# A minibinder against a turtle AIG1-type G domain

The target was an AIG1-type G domain-containing protein from Cryptodira: TNQALHSFCSEGAGAQGSSQDTWKFILVGKGGAGKSATGNTLLGKKEFESRLGAKPVTQACAAGSMRWSGRREVVVIDTPDVFCPAARDAGTCRELSRCIVLSAPGPHALLLVTQLGRYTAQDREAVSRVREVFGARAMKHMIVLFTRKEDLGGKVLHDYVKQKDNKDLKKLIARCRDRYCAFDNRATGEERDQQVMELMGIAETILQK

The starting binder had 65 residues: MSEKQVEELREKYNFVDLARRYGYDPISKEEVERWAERIGNAPDEELEELLREFFEVLREAAERQ

In silico complex, binder last:
């Protein structure tokens, strides 16, 4: 609908209606890719516990929210490591079930979090699992979000993606219709805001088709 | 819940397209959170039925519009 597209420009317009402009993003990807840190950057606050290099410690799906552009509420669902092949036990199914419920009726976008320069077999397995859970149409709602943007060292992300020797990454990005961006999860203030604005602009394109 | 069971629910309910079809949430955020808590506290053998019940509630709410 056109209402989601107009909310970015209309400060003050939110006084007329309810807060029905809610977008739900689910963070997906392999353990250790930076999902929780990315969620915190997106929310602009430390909502999710972020652990450096930890093995899967059982954690629950969690949701946080923030207001974007006055009227739009953005809900971010952080996921534990439920998208790997080994994650098929009853506890994992429970948490996956909770993730599905928390993201309903969407998700409107699936944010595939992957580390810049480290797209591996585990990432491909996570993508495969996401497709099993959310269906093949999930790719139409997927945005590839690279962590460690600072590792570009001044190079342009687009050039990195196009020059990549990793054929699998190129295939993924093509399936996501070239929706990708990168976060420096250390960013604060205006730099953080610019990163979020870029992501939200990409998310808007999902609704337009 | 098994991989096959997840696939069957996915095919029946088409999770990703529901939000696009409506343009607004058919059930409240608070109700979604209560369902998530219910799922989190349920015995393992009840999970599939609770998910099925949730999606029927969601589908029915979506169809009322």
């Amino acid at each position: 609908t056109n209402q989601a597209l107009h909310s970015f420009c209309s400060e003050g317009a939110g006084a007329q209606g309810s807060s029905q402009d809610t977008w739900k993003f689910i963070l997906v990807g392999k353990g250790g890719a930076g999902k929780s840190a990315t969620g915190n950057t997106l929310l602009g606050k430390k909502e999710f516990e972020s652990r450096l290099g930890a093995k899967p410690v059982t954690q629950a799906c969690a949701a946080g929210s923030m207001r974007w552009s006055g009227r739009r509420e953005v809900v971010v669902i952080d996921t534990p490591d439920v998208f790997c092949p080994a994650a098929r036990d009853a506890g994992t199914c429970r948490e996956l079930s909770r993730c599905i419920v928390l993201s309903a009726p969407g998700p409107h976008a699936l944010l595939l979090v992957t580390q810049l320069g480290r797209y591996t077999a585990q990432d491909r397995e996570a993508v495969s699992r996401v497709r099993e859970v959310f269906g093949a149409r999930a790719m139409k709602h997927m945005i590839v979000l690279f962590t460690r943007k600072e590792d570009l060292g001044g190079k342009v992300l687009h050039d990195y993606v196009k020059q990549k020797d990793n054929k699998d990454l190129k295939k993924l990005i093509a399936r996501c219709r070239d929706r990708y961006c990168a976060f420096d999860n250390r960013a604060t203030g205006e730099e953080r805001d610019q990163q979020v604005m870029e992501l939200m602009g990409i998310a808007e394109t999902i609704l337009q088709k | 819940m098994s991989e096959k069971q997840v696939e069957e629910l996915r095919e029946k309910y088409n999770f990703v397209d529901l939000a696009r079809r409506y343009g607004y949430d058919p059930i409240s955020k608070e109700e979604v959170e209560r369902w998530a808590e219910r799922i989190g506290n349920a015995p393992d053998e009840e999970l599939e039925e609770l998910l099925r019940e949730f999606f029927e509630v969601l589908r029915e709410a979506a169809e009322r519009q």

The site comprised a target helix bearing R94, R98, I100, V101 and L102, the following loop from A104 to H108, and a neighbouring surface from E132 to H141. The binder met it with three helices and the long loop between the first two.

All structures and effects on binding described here were computed, not measured. Each variant was compared with the parent sequence, meaning the best design up to that point, and mutated positions always refer to the binder.

## The long loop and its flanking helices

The first variant, R to Y at position 20 with K to Y at position 29, was predicted to be a wash. Binder R20 had only grazed the target, whereas the tyrosine hydrogen-bonded to target H141 and lay against I206 and L207. Position 29 exchanged a salt bridge with target E73 for packing on V75. A gain and a loss may have cancelled, and neither mutation was kept.

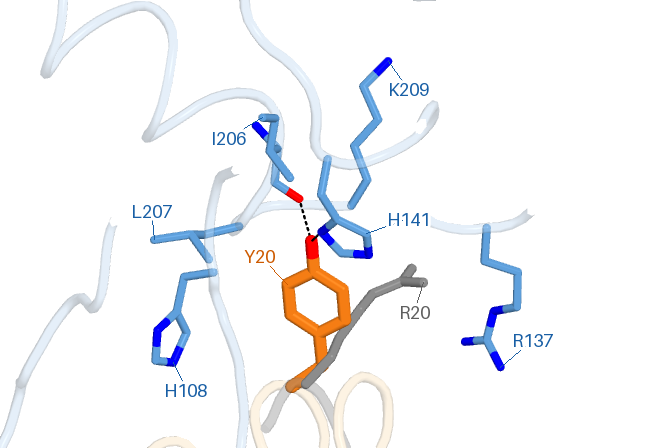
R to Y at position 20, with the old side chain in gray, the new one in orange and target residues, including H141, I206 and L207, in blue. The close-ups each come from a single predicted structure, whose polar contacts are dashed; the text counts only contacts that most of the models share.

Combining R to S at position 10, D to Q at 17, K to Y at 29 and A to K at 36 sent predicted affinity sharply down. The variant could not be placed reliably. In the parent sequence, R10 had bonded to the backbone of target E132, while D17 and K29 paired with target R137 and E73. Losing those charges could have hurt, as could putting a lysine beside target R98.

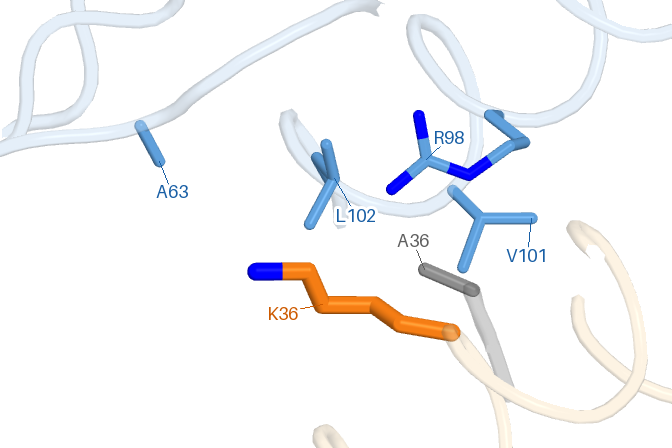
A to K at position 36, laid onto the parent sequence's pose near target R98, V101 and L102.

With D to H at position 25 and V to A at 32, modelled binding was judged far worse. No dependable pose emerged. Binder D25 had scarcely reached target T22 and P105, but V32 had rested on target V101 and L102. Alanine would cover less of that hydrophobic patch, although the histidine could also have been responsible.

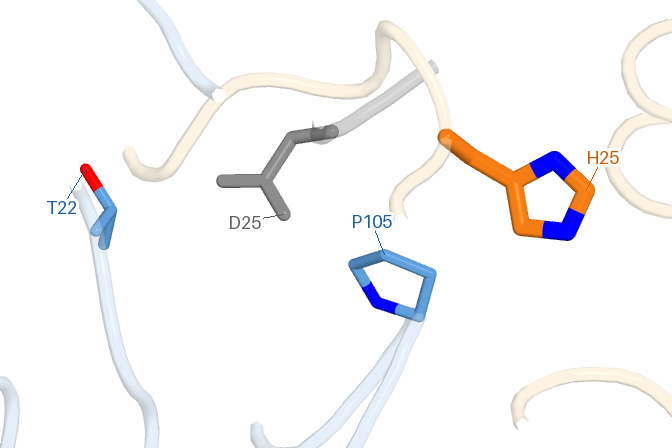
D to H at position 25, with target T22 and P105.

E to R at position 3 together with F to D at 55 was predicted to be strongly affinity-reducing. Binder E3 had formed a salt bridge with target R88, and F55 had covered target I100. The new binding geometry was uncertain, but both mutations looked costly: one set arginine against arginine, and the other put a carboxylate where a nonpolar ring had been.

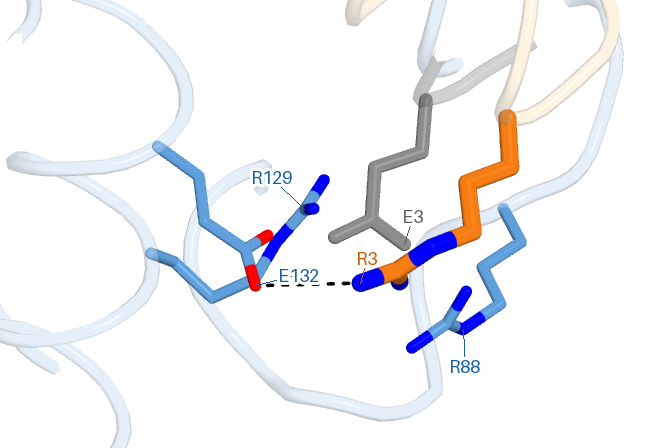
E to R at position 3, with target R88, R129 and E132.

Between the parent sequence and a variant with E to R at position 3, D to Y at 17, I to T at 39 and F to I at 55, the parent was by far the better predicted binder. The variant had no convincing placement. It lacked the acids that had paired with target R88 and R137, and had smaller side chains where binder I39 had met target S97 and R98 and binder F55 had met target I100. These effects could not be separated.

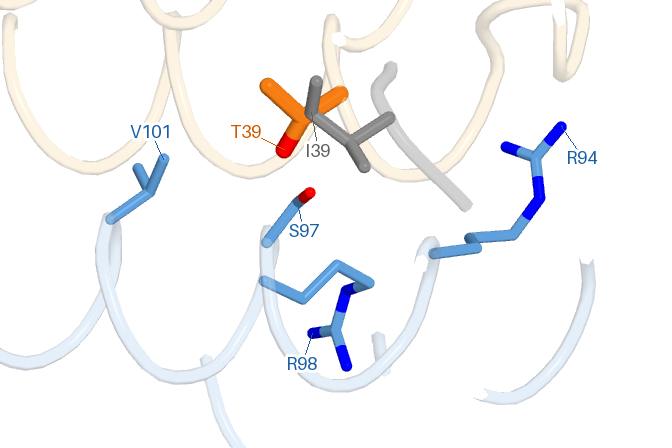
I to T at position 39, with target R94, S97, R98 and V101.

## Around target P105 and the end of the preceding helix

F to Y at position 15 likely made little difference to binding. The phenylalanine had leaned on target I100. Tyrosine kept that contact, extended along target A104 to P107 and F134, and hydrogen-bonded to target S103 and nearby backbone. The cost of stripping water from its hydroxyl may have offset the new bonds. The parent sequence stayed unchanged.

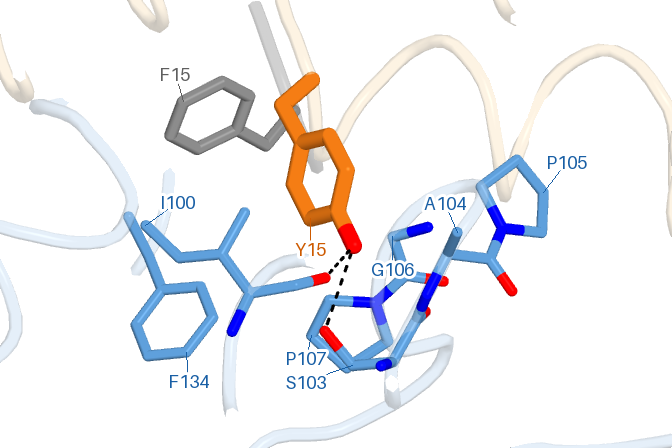
F to Y at position 15, with target I100, S103 to P107 and F134.

For A to V at position 19 with A to P at 36, predicted affinity fell steeply. Both alanines had made backbone hydrogen bonds, position 19 to target P105 and position 36 to target R98. A branched valine might crowd such a close approach, and proline might distort the binder's second helix, but there was no trustworthy pose in which to check either idea.

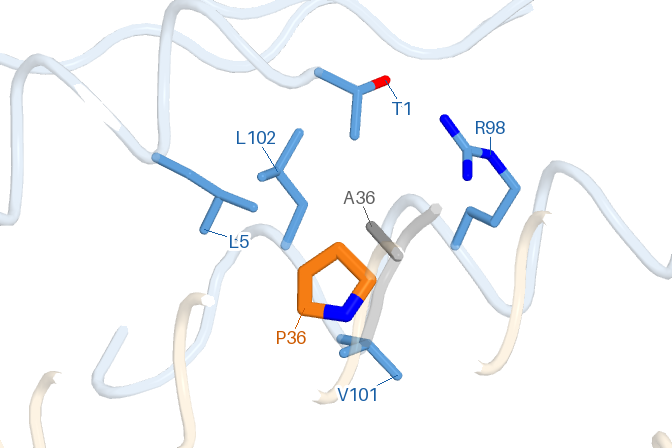
A to P at position 36, with target residues including R98, V101 and L102.

The variant with A to I at position 36 and F to L at 54 was judged a much poorer binder in the prediction. Its position on the target was unresolved. Binder A36 had fitted against target L102, and F54 against target V101 and A104. Adding bulk at one spot while removing it at the other plausibly spoiled a close fit.

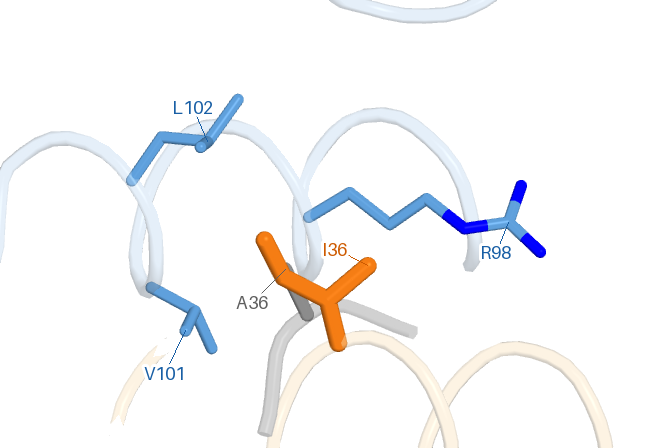
A to I at position 36, with target R98, V101 and L102.

L to F at position 18 with V to K at 32 was predicted to enhance affinity. Binder L18 had only brushed target P105, whereas the larger ring reached target P107, R137 and H141. Position 32 left target V101 and L102 and hydrogen-bonded to the backbone of A104, despite the like charge of target K24 nearby. Binder D25 also gained a salt bridge to that lysine. Either the ring's packing or the new polar contacts could explain the gain, and both mutations entered the parent sequence.

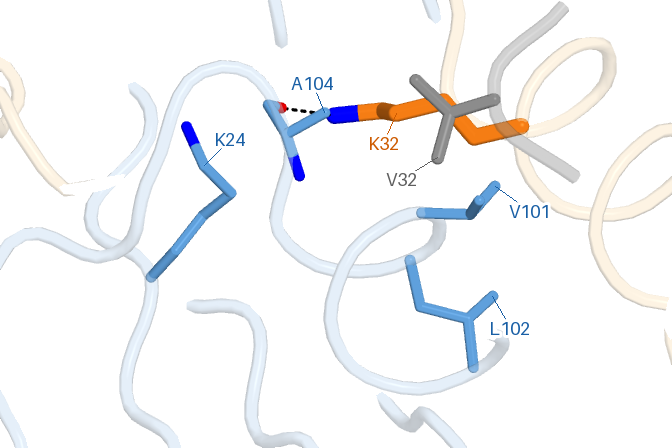
V to K at position 32, with target K24, V101, L102 and A104.

## The helix face around target R94 and the edge at K24

Given E to R at position 11, A to S at 36, P to S at 43 and L to N at 47, the prediction favored the parent sequence over the variant. Positions 11 and 43 had little or no target contact in either design. Binder S36 added a hydrogen bond to target R98, but N47 gave up the leucine's packing on target R94, and binder I39 lost its backbone bond to that arginine. A looser hold on R94 may have outweighed the added bond.

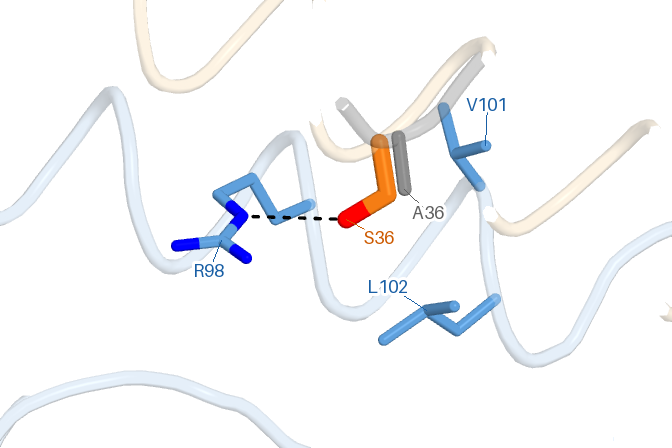
A to S at position 36, with target R98, V101 and L102.

D to L at position 25, W to L at 35, I to N at 39 and L to M at 58 were together likely a large setback. No reliable complex was obtained. The mutations removed the acid paired with target K24, made a hydrophobic contact with target R98 and V101 polar, and altered the side chain on target P105. Binder W35 had hardly touched the target, though it might have supported the binder's fold.

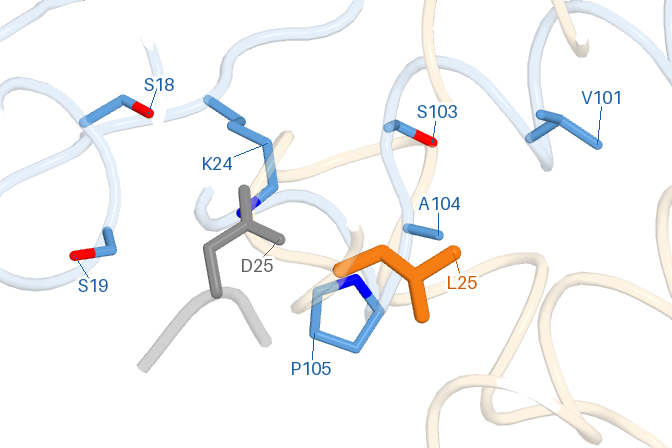
D to L at position 25, laid onto the parent sequence's pose near target K24, A104 and P105.

With D to L at position 17, D to T at 25, P to K at 43 and F to M at 55, computed affinity dropped a long way. The two aspartates had paired with target R137 and K24, and binder F55 had sat on target I100. Losing those charges and the ring was a plausible cause, though the variant's pose was too uncertain to say.

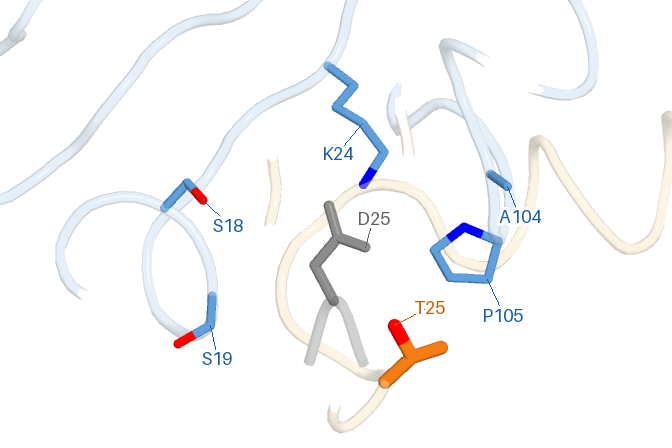
D to T at position 25, laid onto the parent sequence's pose near target K24, A104 and P105.

For P to M at position 43 with D to N at 44, modelled binding was judged worse. Position 43 remained at the fringe of target R94. Binder N44 touched target A90 and hydrogen-bonded to R94, but the aspartate's salt bridge was gone. This suggested that the charge mattered, although replacing proline could also have loosened the binder's turn.

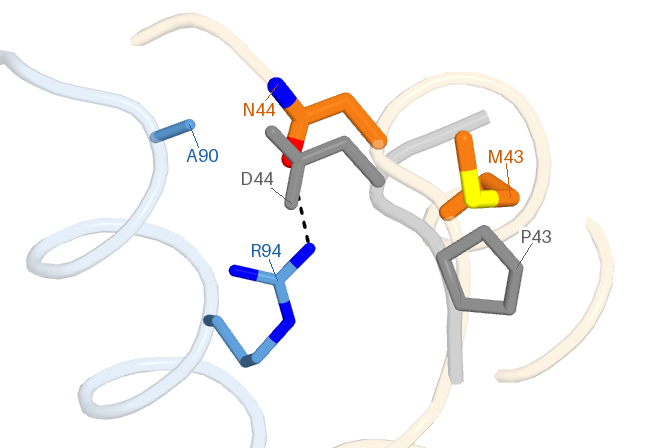
D to N at position 44 and P to M at position 43, with target A90 and R94.

L to Q at position 51, on its own, was predicted to reduce affinity greatly. Leucine had packed against target S97, while glutamine only skimmed S97 and I100. The binder shifted, and its distant E3 lost salt bridges to target R88 and R129. The leucine probably helped seat the helices in a way that a polar amide could not.

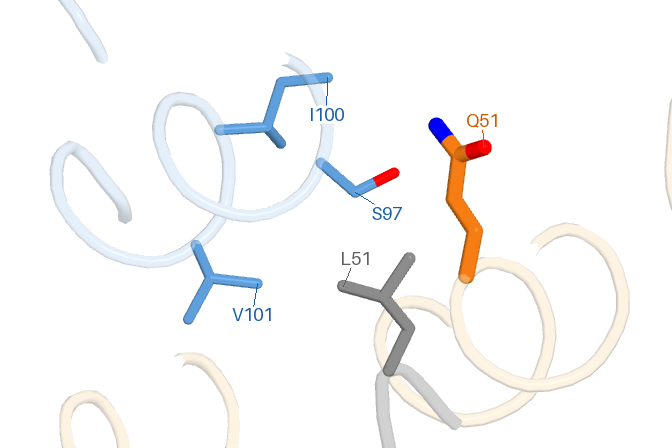
L to Q at position 51, with target S97, I100 and V101.

## The first helix and the loop beside target F134

Between the parent sequence and a variant carrying S to T at position 2, V to M at 6, E to N at 7 and F to Y at 15, the better predicted binder was the variant. Position 2 stayed marginal. The longer M6 packed against target L96 and I100, and binder N7 bonded to the backbone of target E132, while binder R10 traded its bond there for one to target F134. Binder Y15 again lined the target loop and bonded to S103. Since that tyrosine alone had been neutral earlier, the gain may have come from M6, N7 or the combination. All four mutations were carried forward.

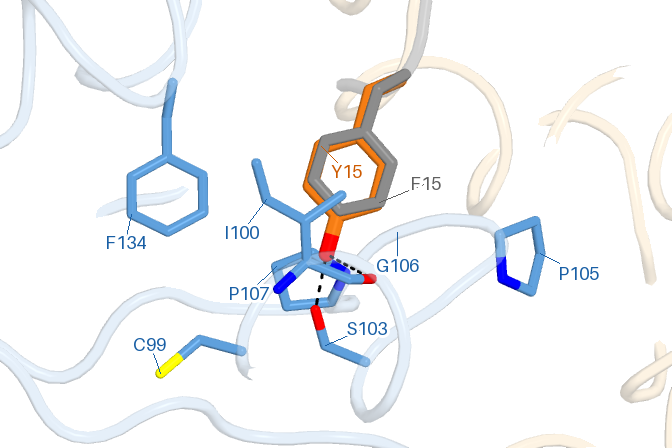
F to Y at position 15, with target residues including I100, S103, P105, P107 and F134.

R to A at position 10 was likely a wash. Arginine had packed on target V133 and F134 and bonded to their backbone, and alanine made no lasting contact. New packing elsewhere, including binder N7 on target V133 and binder L51 on target S97, may have compensated. The parent sequence retained its arginine.

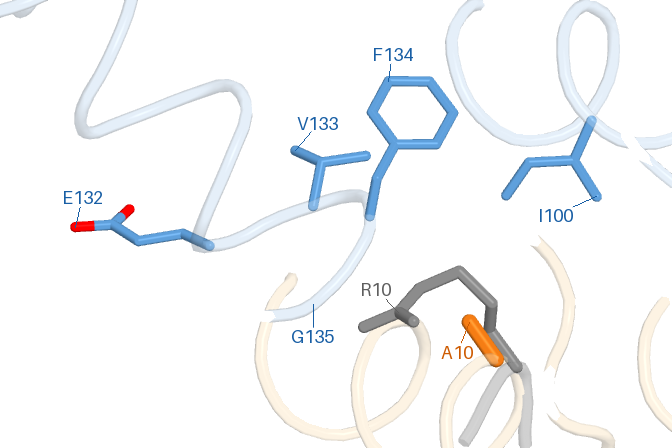
R to A at position 10, with target I100 and E132 to G135.

V to P at position 16 moved predicted affinity up. Valine had touched target F134 and H141, while proline lay against P107 and F134. Next door, binder D17 lost its salt bridge to target R137 but gained a main-chain hydrogen bond with target P105. Proline restricts backbone rotation and may have held the loop in a shape suited to that bond. The mutation was kept.

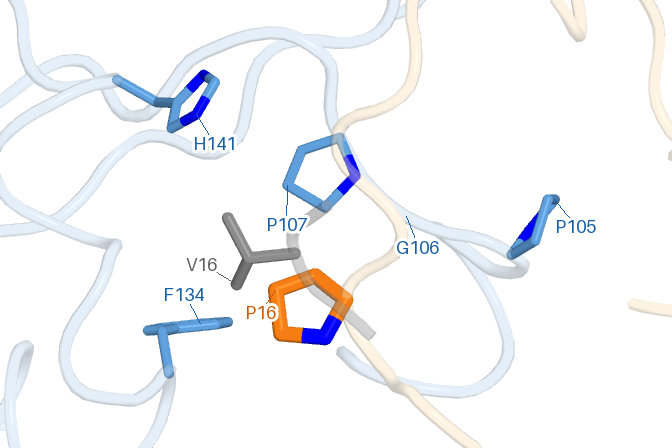
V to P at position 16, with target P105, G106, P107, F134 and H141.

## The interface as a whole

The best design carried T2, M6, N7, Y15, P16, F18 and K32. It was predicted to bind far better than the starting design, and its interface was modelled with confidence.

Its sequence was: MTEKQMNELREKYNYPDFARRYGYDPISKEEKERWAERIGNAPDEELEELLREFFEVLREAAERQ

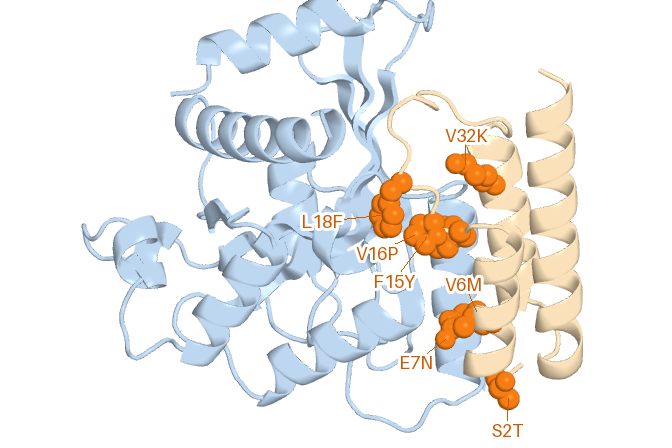
The final complex, with the target in pale blue, the binder in pale orange and side chains that differ from the start as orange spheres.

The predictions favored a binder loop fitted closely to target P105, P107, F134 and H141, with proline at position 16 and aromatic rings at 15 and 18. Only the proline showed a benefit on its own. Binder F18 arrived with K32, which reached the backbone of target A104, and binder M6, on target L96 and I100, also came as part of a group.

Along the target helix, the predictions favored keeping hydrophobic side chains at binder positions 39, 47, 51, 54 and 55, and a small alanine at 36. The evidence was most direct for L51, since the others were changed only in combination. Around that nonpolar centre, the favored designs had acids at binder positions 3, 25 and 44, facing target R88 and R129, K24, and R94 respectively.

The changes to avoid, by the same predictions, were polar residues in the hydrophobic face, bulk or proline at position 36, and loss or reversal of those acidic charges. Extra contacts alone did not ensure better predicted binding, and binder R10 could be removed at little apparent cost despite its hydrogen bonds.